The target is Immunity protein 22 from Bacillota, possibly a single domain of it.

Target sequence: MKTYYVWIGTFEECDFEEYWDNETYENETELWKKGQRAKPGEDLKCGFCKEMGLEEFDKKDFWFSVRTSLCNTRELAKDYIADLDEFERKCKEKGILEGNVIWGVSVDDFPDLEPEACGSMAYVGEVEC

Starting nanobody binder, numbered sequentially along the chain: ELQLVESGGGLVQAGGSLTVSCAASGFEEIIFRMGWSRQAPGKERELVAGIRYNGNAYYADTVKGRFTISRDNAKNTLYLQMNSLKPEDTAMYYCARDDGYGDSRNNDPYWGQGTQVTVSG

Computed backbone of the complex, before any changes:
């Protein structure tokens, strides 16, 4: 069982892909490290990496679910969160009632992350998954 | 639960065309990346084509210019149009989601059961 920083948000369908998908930046970074390309600019980073100031962000470090419609927080979390009652209480304490995206980032891999710096989603807390 | 069912395979002569399709059902989630892989007898499975939710497609060099991948997000259906088929395209063709996370699920992409394409001549 791992602990994650967890957010809930609302995105139009393609907007979340650009928010999480850092592959272009990572590919250009690898070419730069090999001396084959100039260092990639910040504008190539995914939205999350831009907001958090991350240089490295691998798909092994996170999970997400994007639903086709808005859901309450329990429904959105049901397949990802170990203790749904506690998760729902955390959401209610912060006024988080619904969304179509739930997103988890590994605490162990990012112990110094400042999760409130994410302006695009509502931060729920550190959660065991 | 997510289910992927491939169809449309068959026997076709070299130079011919064929469309295979994949119906995805049993999910309420958006799948951002889907794709086709193939496996010929005695060979390793290889990527053929992939497509992102926004419609951006990518292809293996061996099929580029001959194959076209597309998706219908409203029907959760993935298509592969194969033109100018060659005997070396003979393989079992598999549909898969390729959103692959190292999260609480597992790291392997989910694969369907496959549809056989055989190119003669």
């Amino acid at each position: 069982m791992k602990t994650y920083y967890v957010w809930i948000g609302t995105f139009e369908e393609c907007d979340f892909e650009e928010y999480w998908d850092n592959e272009t930046y990572e590919n250009e970074t690898e070419l730069w490290k090999k001396g084959q390309r100039a260092k990639p600019g910040e504008d190539l980073k995914c939205g999350f990496c831009k907001e958090m100031g991350l240089e490295e962000f691998d798909k092994k470090d996170f999970w997400f679910s994007v639903r086709t419609s808005l859901c309450n927080t329990r429904e959105l979390a049901k397949d990802y969160i170990a203790d749904l009652d506690e998760f729902e209480r955390k959401c209610k304490e912060k006024g988080i009632l619904e969304g179509n995206v739930i997103w988890g980032v590994s605490v162990d891999d990012f112990p110094d992350l400042e999760p409130e710096a994410c302006g695009s989603m509502a931060y729920v807390g550190e959660v065991e998954c | 639960e997510l289910q992927l069912v491939e169809s449309g395979g068959g026997l076709v002569q070299a130079g011919g065309s064929l469309t295979v399709s994949c119906a995805a059902s049993g999910f309420e989630e958006i799948i951002f990346r889907m794709g086709w892989s193939r496996q010929a007898p005695g060979k390793e499975r290889e990527l053929v084509a992939g497509i992102r939710y926004n419609g951006n497609a990518y292809y293996a060099d061996t099929v580029k210019g001959r194959f076209t991948i597309s998706r219908d997000n409203a029907k959760n259906t993935l298509y592969l149009q194969m033109n100018s088929l060659k005997p070396e395209d003979t393989a079992m063709y598999y549909c898969a989601r390729d959103d692959g996370y190292g999260d609480s699920r597992n790291n392997d992409p989910y694969w369907g059961q496959g549809t056989q394409v055989t190119v003669s001549g």

Every structure and binding outcome here comes from computed predictions rather than measurements.

The first round is E28I+Y101W. In the binder's CDR1 loop, Glu28 forms a salt bridge with target Arg67 near the like-charged Glu75, while Tyr101 in CDR3 grazes target Lys59, Phe62 and Phe64. What is the predicted binding outcome? No meaningful shift, so the starting design remains the current lead. Ile28 rests against Arg67 and Trp101 against Lys59, and this packing may offset the lost salt bridge.

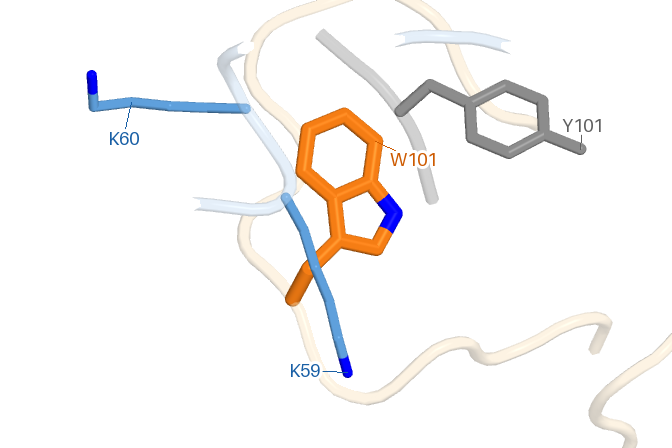
Y101W near target Lys59 and Lys60, with the old binder laid onto the new pose (old side chain gray, new orange, target residues blue). In every panel, a dashed line is a polar contact in that particular model; the text goes by what most predictions agree on, which may be fewer bonds.

Binder Phe32 nestles among target Phe16, Glu17, Trp20, Phe64 and Val66, and binder Asp103 lies against target Trp63. True or false: F32L+D103R weakens predicted binding. False; it barely shifts, and neither mutation is kept. The smaller Leu32 retains only Phe64, while Arg103 pairs with target Asp58 and touches Phe62. A gain in one loop may balance a loss in the other.

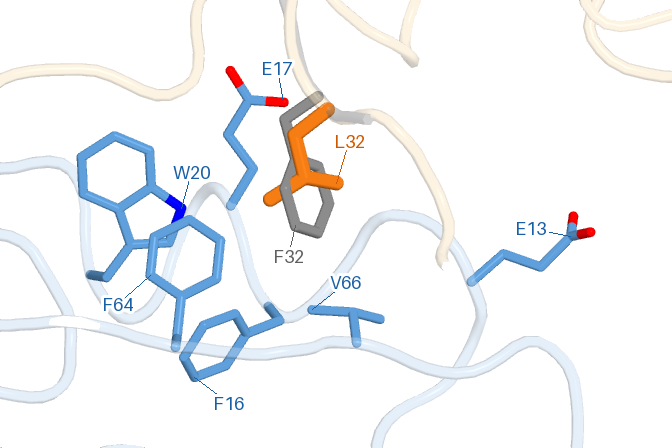
F32L among target Glu13, Phe16, Glu17, Trp20, Phe64 and Val66.

Binder Glu29 hydrogen-bonds to target Ser65 and Tyr80, whereas binder Tyr101 only skims the surface. Which direction does predicted binding move with E29I+Y101V? Downward, so the lead stands. The variant cannot be placed reliably on the target, leaving no contacts to interpret, though an isoleucine side chain cannot make glutamate's hydrogen bonds.

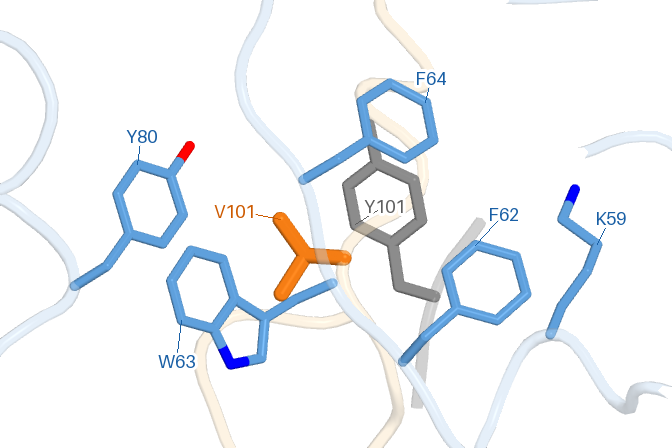
Y101V with target Lys59, Phe62, Trp63, Phe64 and Tyr80.

E29D+I30V shortens that same Glu29 and its neighbor Ile30, which touches target Glu13, Val66 and Thr68 and shares a backbone hydrogen bond with Val66. Does this hurt or help predicted binding? It helps, and the variant becomes the current lead. Asp29 keeps the bonds to target Ser65 and Tyr80 and adds a salt bridge with Arg67, while Val30 gives up only Thr68. Binder Glu28 also pairs with target Lys78, though it nears the acidic Asp79. Better charge pairing is a plausible reason, but neither mutation is tested alone.

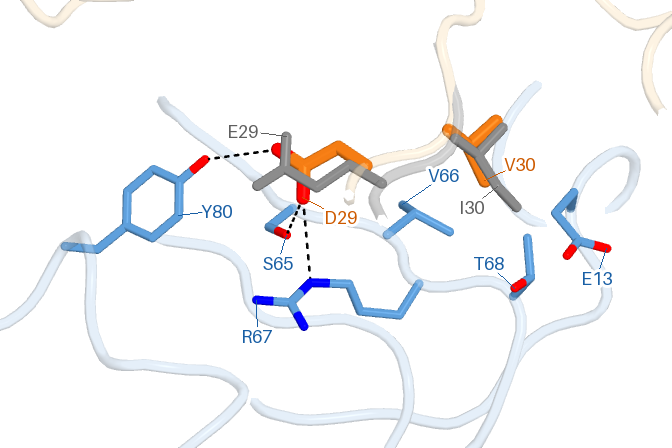
E29D+I30V beside target Glu13, Ser65, Val66, Arg67, Thr68 and Tyr80.

In the binder's CDR2, Arg52 forms salt bridges with target Asp21 and Glu23; in CDR3, Gly100 hardly reaches target Lys59. Is the R52F+G100A variant predicted to bind more tightly than the current lead? No; modelled binding is weaker, and the pair is dropped. Phe52 only brushes the acidic patch, and Ala100 adds no firm contact. Losing a positive charge that faces carboxylates is the likely cost.

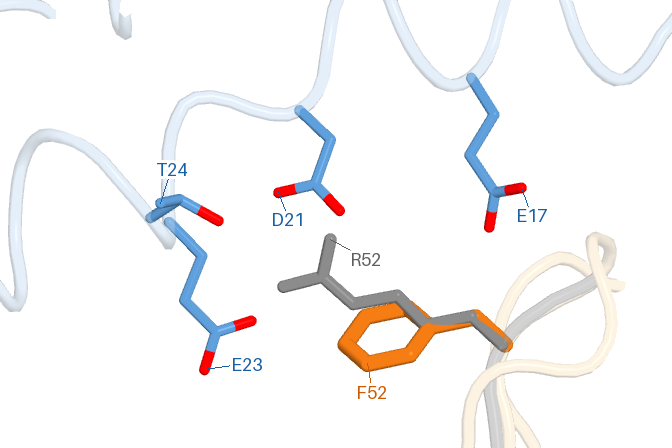
R52F opposite target Glu17, Asp21, Glu23 and Thr24.

F32M+Y58N changes binder Phe32, seated in the largely hydrophobic patch around target Trp20 and Phe64, and binder Tyr58, which has no lasting target contact. What is the computed outcome for binding? An improvement, and both mutations carry forward. Met32 contacts target Glu17, Trp20, Phe64 and Val66, and binder Asp98 gains a salt bridge with target Lys59, although binder Glu28 loses its bridge with target Arg67. Flexible methionine may let the loops settle while covering more of the patch than leucine does, but Asn58 could contribute indirectly.

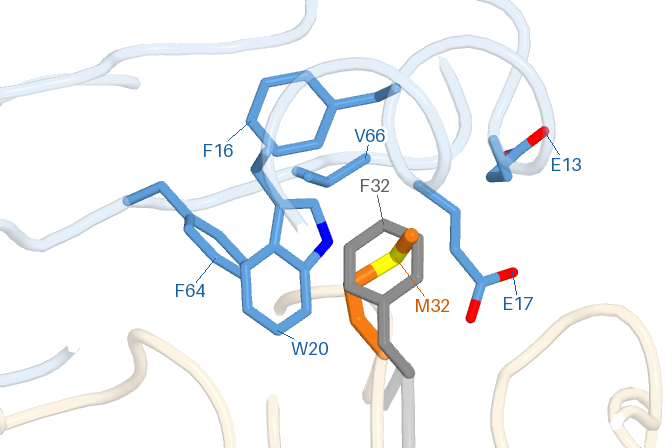
F32M among target Glu13, Phe16, Glu17, Trp20, Phe64 and Val66.

The backbone of binder Asn54 hydrogen-bonds to target Glu17, and binder Asn107 leans on target Lys60. True or false: N54H+N107D makes a weaker binder in the prediction. True, and the lead is unchanged. His54 touches target Cys14 and bonds to Glu17, but Asp107 scarcely meets Lys60 despite their opposite charges. That loosened contact may matter, though with gains elsewhere the contacts do not clearly explain the drop.

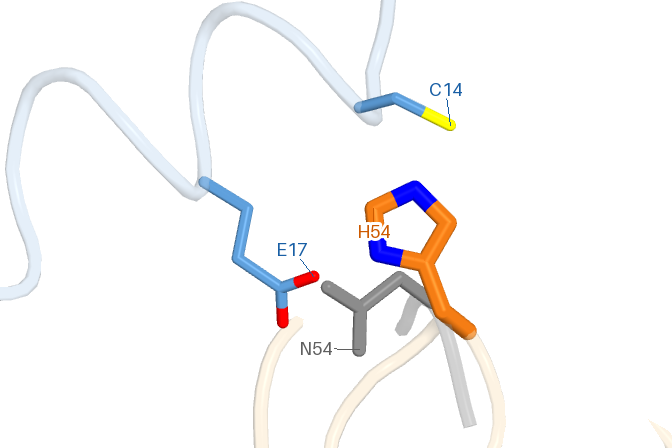
N54H beside target Cys14 and Glu17.

Binder Glu28 now pairs with target Lys78 near Glu75 and Asp79, while binder Arg105 lightly touches target Tyr4 and Lys60. Which way does predicted binding move with E28S+R105L? Sharply downward, so both are discarded. Ser28 makes only glancing contact, Leu105 settles on target Trp63, and binder Asp98 and Asp99 lose hold of target Lys59 and Trp20, respectively. Since an earlier replacement of Glu28 is tolerated, a disturbed CDR3 may be responsible, although the lead has changed in between.

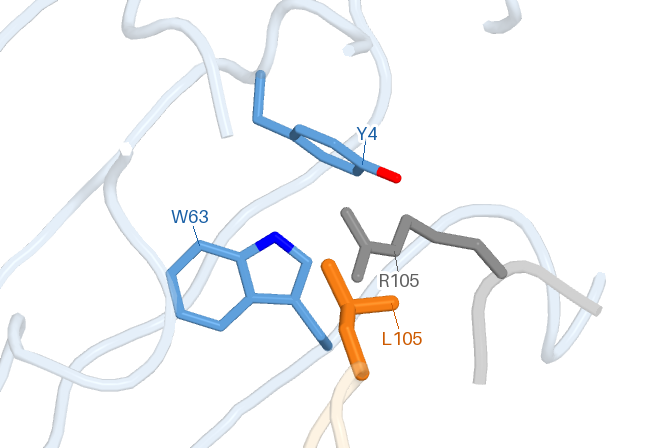
R105L near target Tyr4 and Trp63, with the old binder laid onto the new pose.

Binder Val30 sits against target Glu13, Val66 and Arg67. Binder Tyr53 covers target Glu13 and Cys14, its backbone bonding to Glu17. Is V30T+Y53N expected to hurt or help binding? It hurts badly, and the lead stays. Thr30 keeps most of valine's contacts and hydrogen-bonds to Glu13, but Asn53 barely reaches the target, and binder positions 53 and 54 lose their backbone bonds to Glu17. A loosened CDR2 seems the likelier cause.

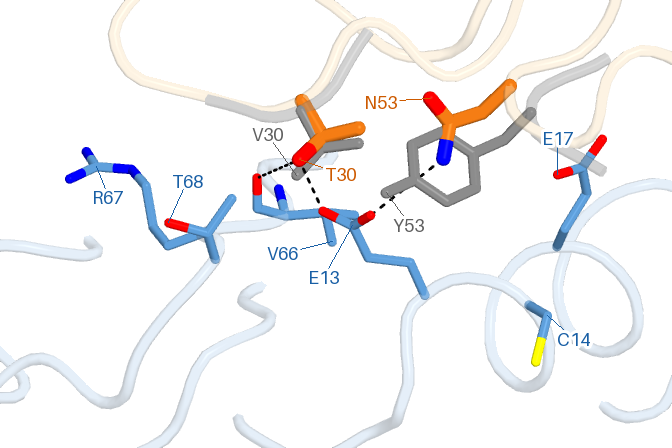
V30T+Y53N with target Glu13, Cys14, Glu17, Val66, Arg67 and Thr68.

Binder Gly100 pairs backbone to backbone with target Phe64, and binder Ser104 hydrogen-bonds to the backbone of target Phe62. Is the G100Y+S104I variant modelled as binding more tightly than the current lead? No, predicted binding is essentially unchanged, and it is set aside. Tyr100 finds no stable contact, while Ile104 tucks against target Tyr4, Trp63, Tyr80 and Cys129. New hydrophobic packing may repay the lost hydrogen bonds.

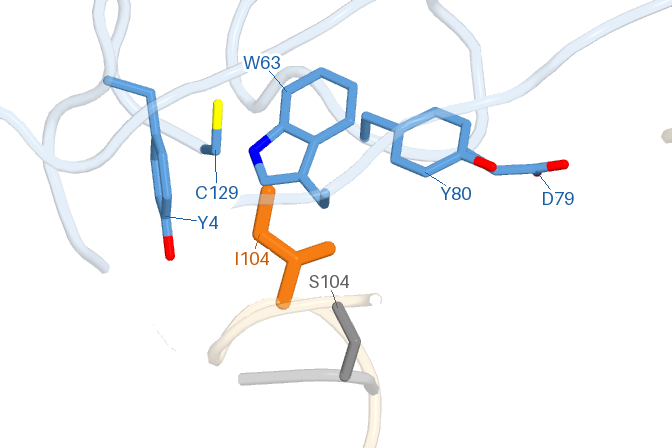
S104I among target Tyr4, Trp63, Asp79, Tyr80 and Cys129, with the old binder laid onto the new pose.

Y53E+D99T replaces binder Tyr53, over target Glu13 and Cys14, and binder Asp99, which lies against target Trp20 and Phe64. What is the predicted effect on binding? A large reduction, so neither is kept. No dependable bound structure emerges to explain it. Glu53 may be repelled by target Glu13 and Glu17, and losing Asp99 may add to the damage.

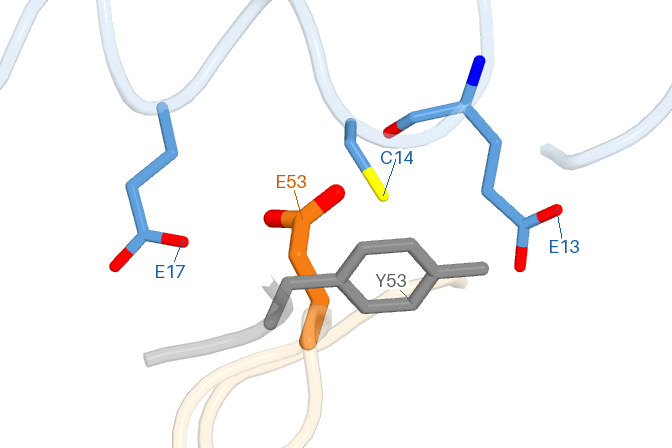
Y53E beside target Glu13, Cys14 and Glu17.

Y53R+S104W again removes the binder's ring from target Glu13 and Cys14, along with the serine that bonds to target Phe62. True or false: predicted binding weakens. False; it hardly moves, and the lead holds. Arg53 forms a salt bridge with Glu13, and Trp104 rests on target Tyr80. Position 53 seems to tolerate a long, positive side chain that still engages this acidic helix, though Trp104 could be masking a loss.

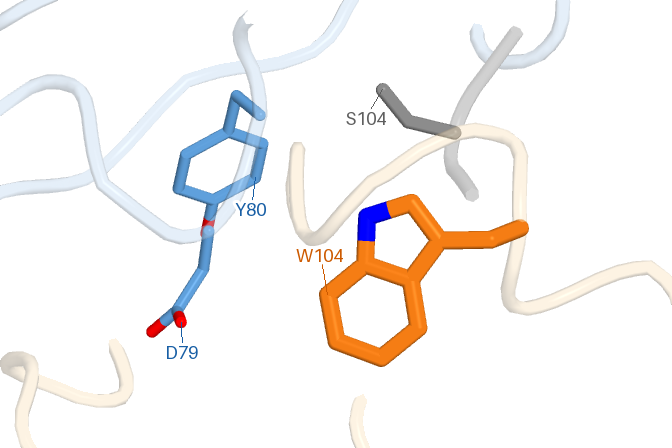
S104W near target Asp79 and Tyr80, with the old binder laid onto the new pose.

Binder Arg33 forms salt bridges with target Asp21 and Glu23, close to the like-charged Lys59, and binder Asp99 contacts target Trp20 and Phe64. Where does computed binding go with R33Q+D99I? Downward, and the pair is dropped. Gln33 meets Trp20 but cannot form salt bridges, and Ile99 makes no consistent contact. The binder shifts, breaking its Asp98 bridge to Lys59 and its Gly100 backbone bond to Phe64. Lost charge pairing and a displaced CDR3 could both contribute.

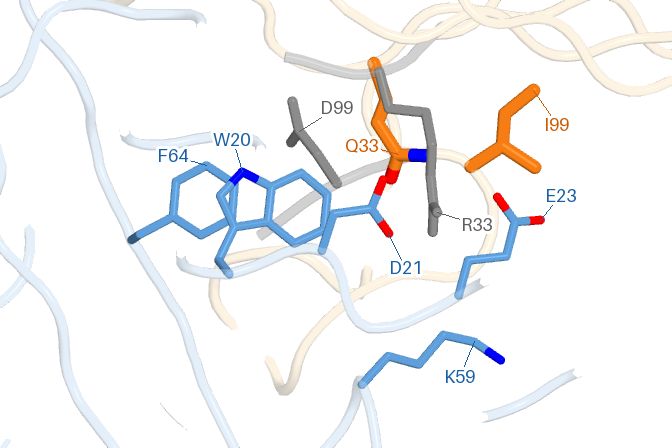
R33Q+D99I with target Trp20, Asp21, Glu23, Lys59 and Phe64.

V30I+D99N enlarges binder Val30, beside target Glu13, Val66 and Arg67, and neutralizes binder Asp99, beside target Trp20 and Phe64. Does it help or hurt predicted binding? It hurts greatly, so the lead remains. Ile30 adds target Thr68, but the pose shifts: binder Asn99 and Met32 are off Trp20, and CDR2 loses its backbone bonds to target Glu17. Asparagine nearly matches aspartate in shape, which suggests that the charge helps position the loop. Ile30 may share the blame, as it undoes part of an earlier favorable pair.

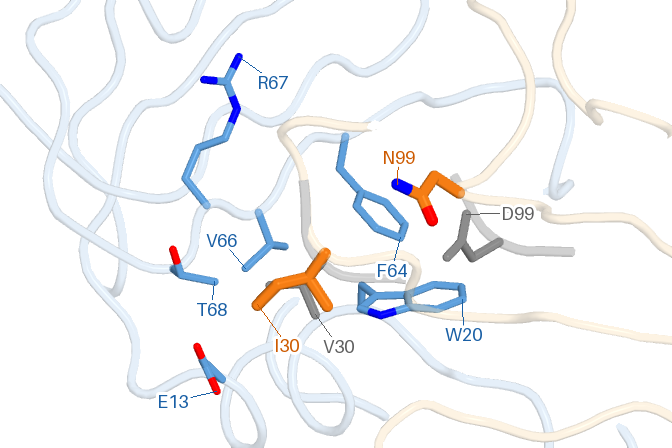
V30I+D99N with target Glu13, Trp20, Phe64, Val66, Arg67 and Thr68.

Binder Asp99 and Gly100 both meet target Phe64, the former by packing and the latter through its backbone. Is the D99L+G100R variant expected to bind more tightly than the current lead? No; predicted binding is weaker, and it is not kept. In a shifted pose, Leu99 has no steady partner, Arg100 bonds to the backbone of target Asp58 instead, and binder Asp98 parts from target Lys59. Hydrophobicity alone apparently cannot replace Asp99, even beside aromatic rings.

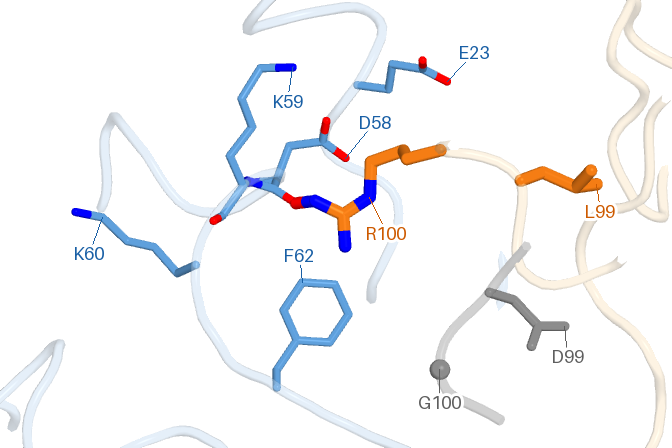
D99L+G100R near target Glu23, Asp58, Lys59, Lys60 and Phe62, with the old binder laid onto the new pose.

G100P+Y101S changes binder Gly100, with its backbone bond to target Phe64, and binder Tyr101, which only brushes target Phe64 and Tyr80. What is the predicted binding outcome? An improvement, and the variant becomes the lead. Pro100 keeps the backbone bond and fits its ring against target Trp20, Lys59, Phe62 and Phe64. Ser101 touches little, but binder Gly102 gains its own backbone bond to Phe64. Proline probably fills space and stiffens the loop, while the smaller serine may let it approach the target's strand.

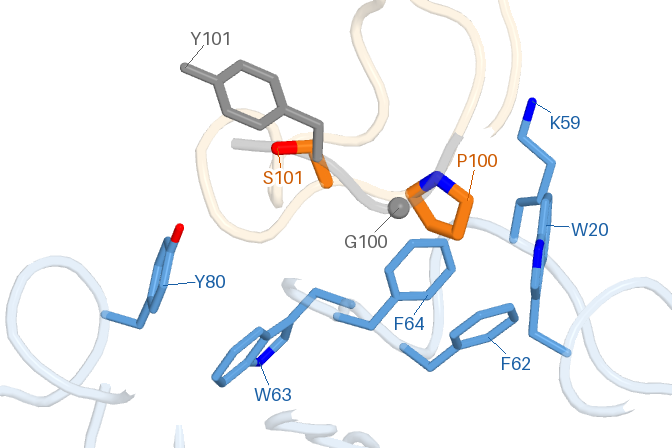
G100P+Y101S with target Trp20, Lys59, Phe62, Trp63, Phe64 and Tyr80.

The best design overall carries E29D+I30V+F32M+Y58N+G100P+Y101S. Its interface is modelled with confidence, and it is predicted to bind far better than the start.

Final sequence: ELQLVESGGGLVQAGGSLTVSCAASGFEDVIMRMGWSRQAPGKERELVAGIRYNGNANYADTVKGRFTISRDNAKNTLYLQMNSLKPEDTAMYYCARDDPSGDSRNNDPYWGQGTQVTVSG

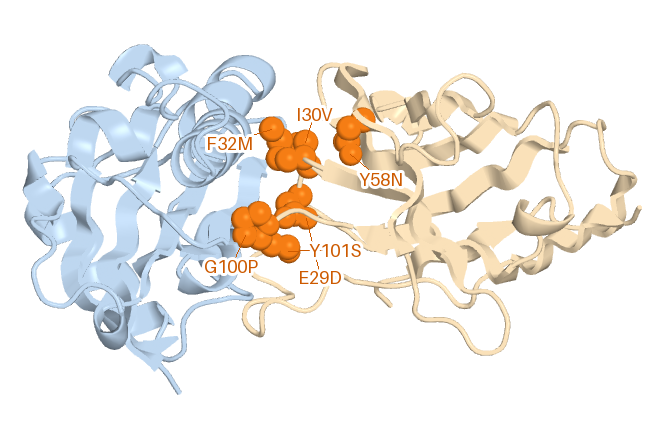
The whole final complex, with the target pale blue, the binder pale orange and side chains that differ from the start as orange spheres.

The predictions favor a binder that covers the hydrophobic patch around target Trp20 and Phe64 and pairs its backbone with the target's strand at Phe64 and Val66. On the binder, that means a compact valine at 30, a flexible methionine at 32 and proline at 100, with Gly102 lying close to the strand. They also favor positive charge facing target Asp21 and Glu23, supplied by binder Arg33 and Arg52, and a large side chain at binder position 53, tyrosine or perhaps arginine, against target Glu13. Binder aspartates suit position 29, position 98 opposite target Lys59, and especially position 99, where every variant with a replacement fares worse. Binder positions 101 and 104 appear more forgiving.

Because the mutations come in pairs, these assignments are inferences. The predictions argue against replacing binder Asp99, removing the arginines at 33, 52 or 105, putting a short polar or acidic residue at 53, or exchanging the acid at 29 for a hydrophobic side chain.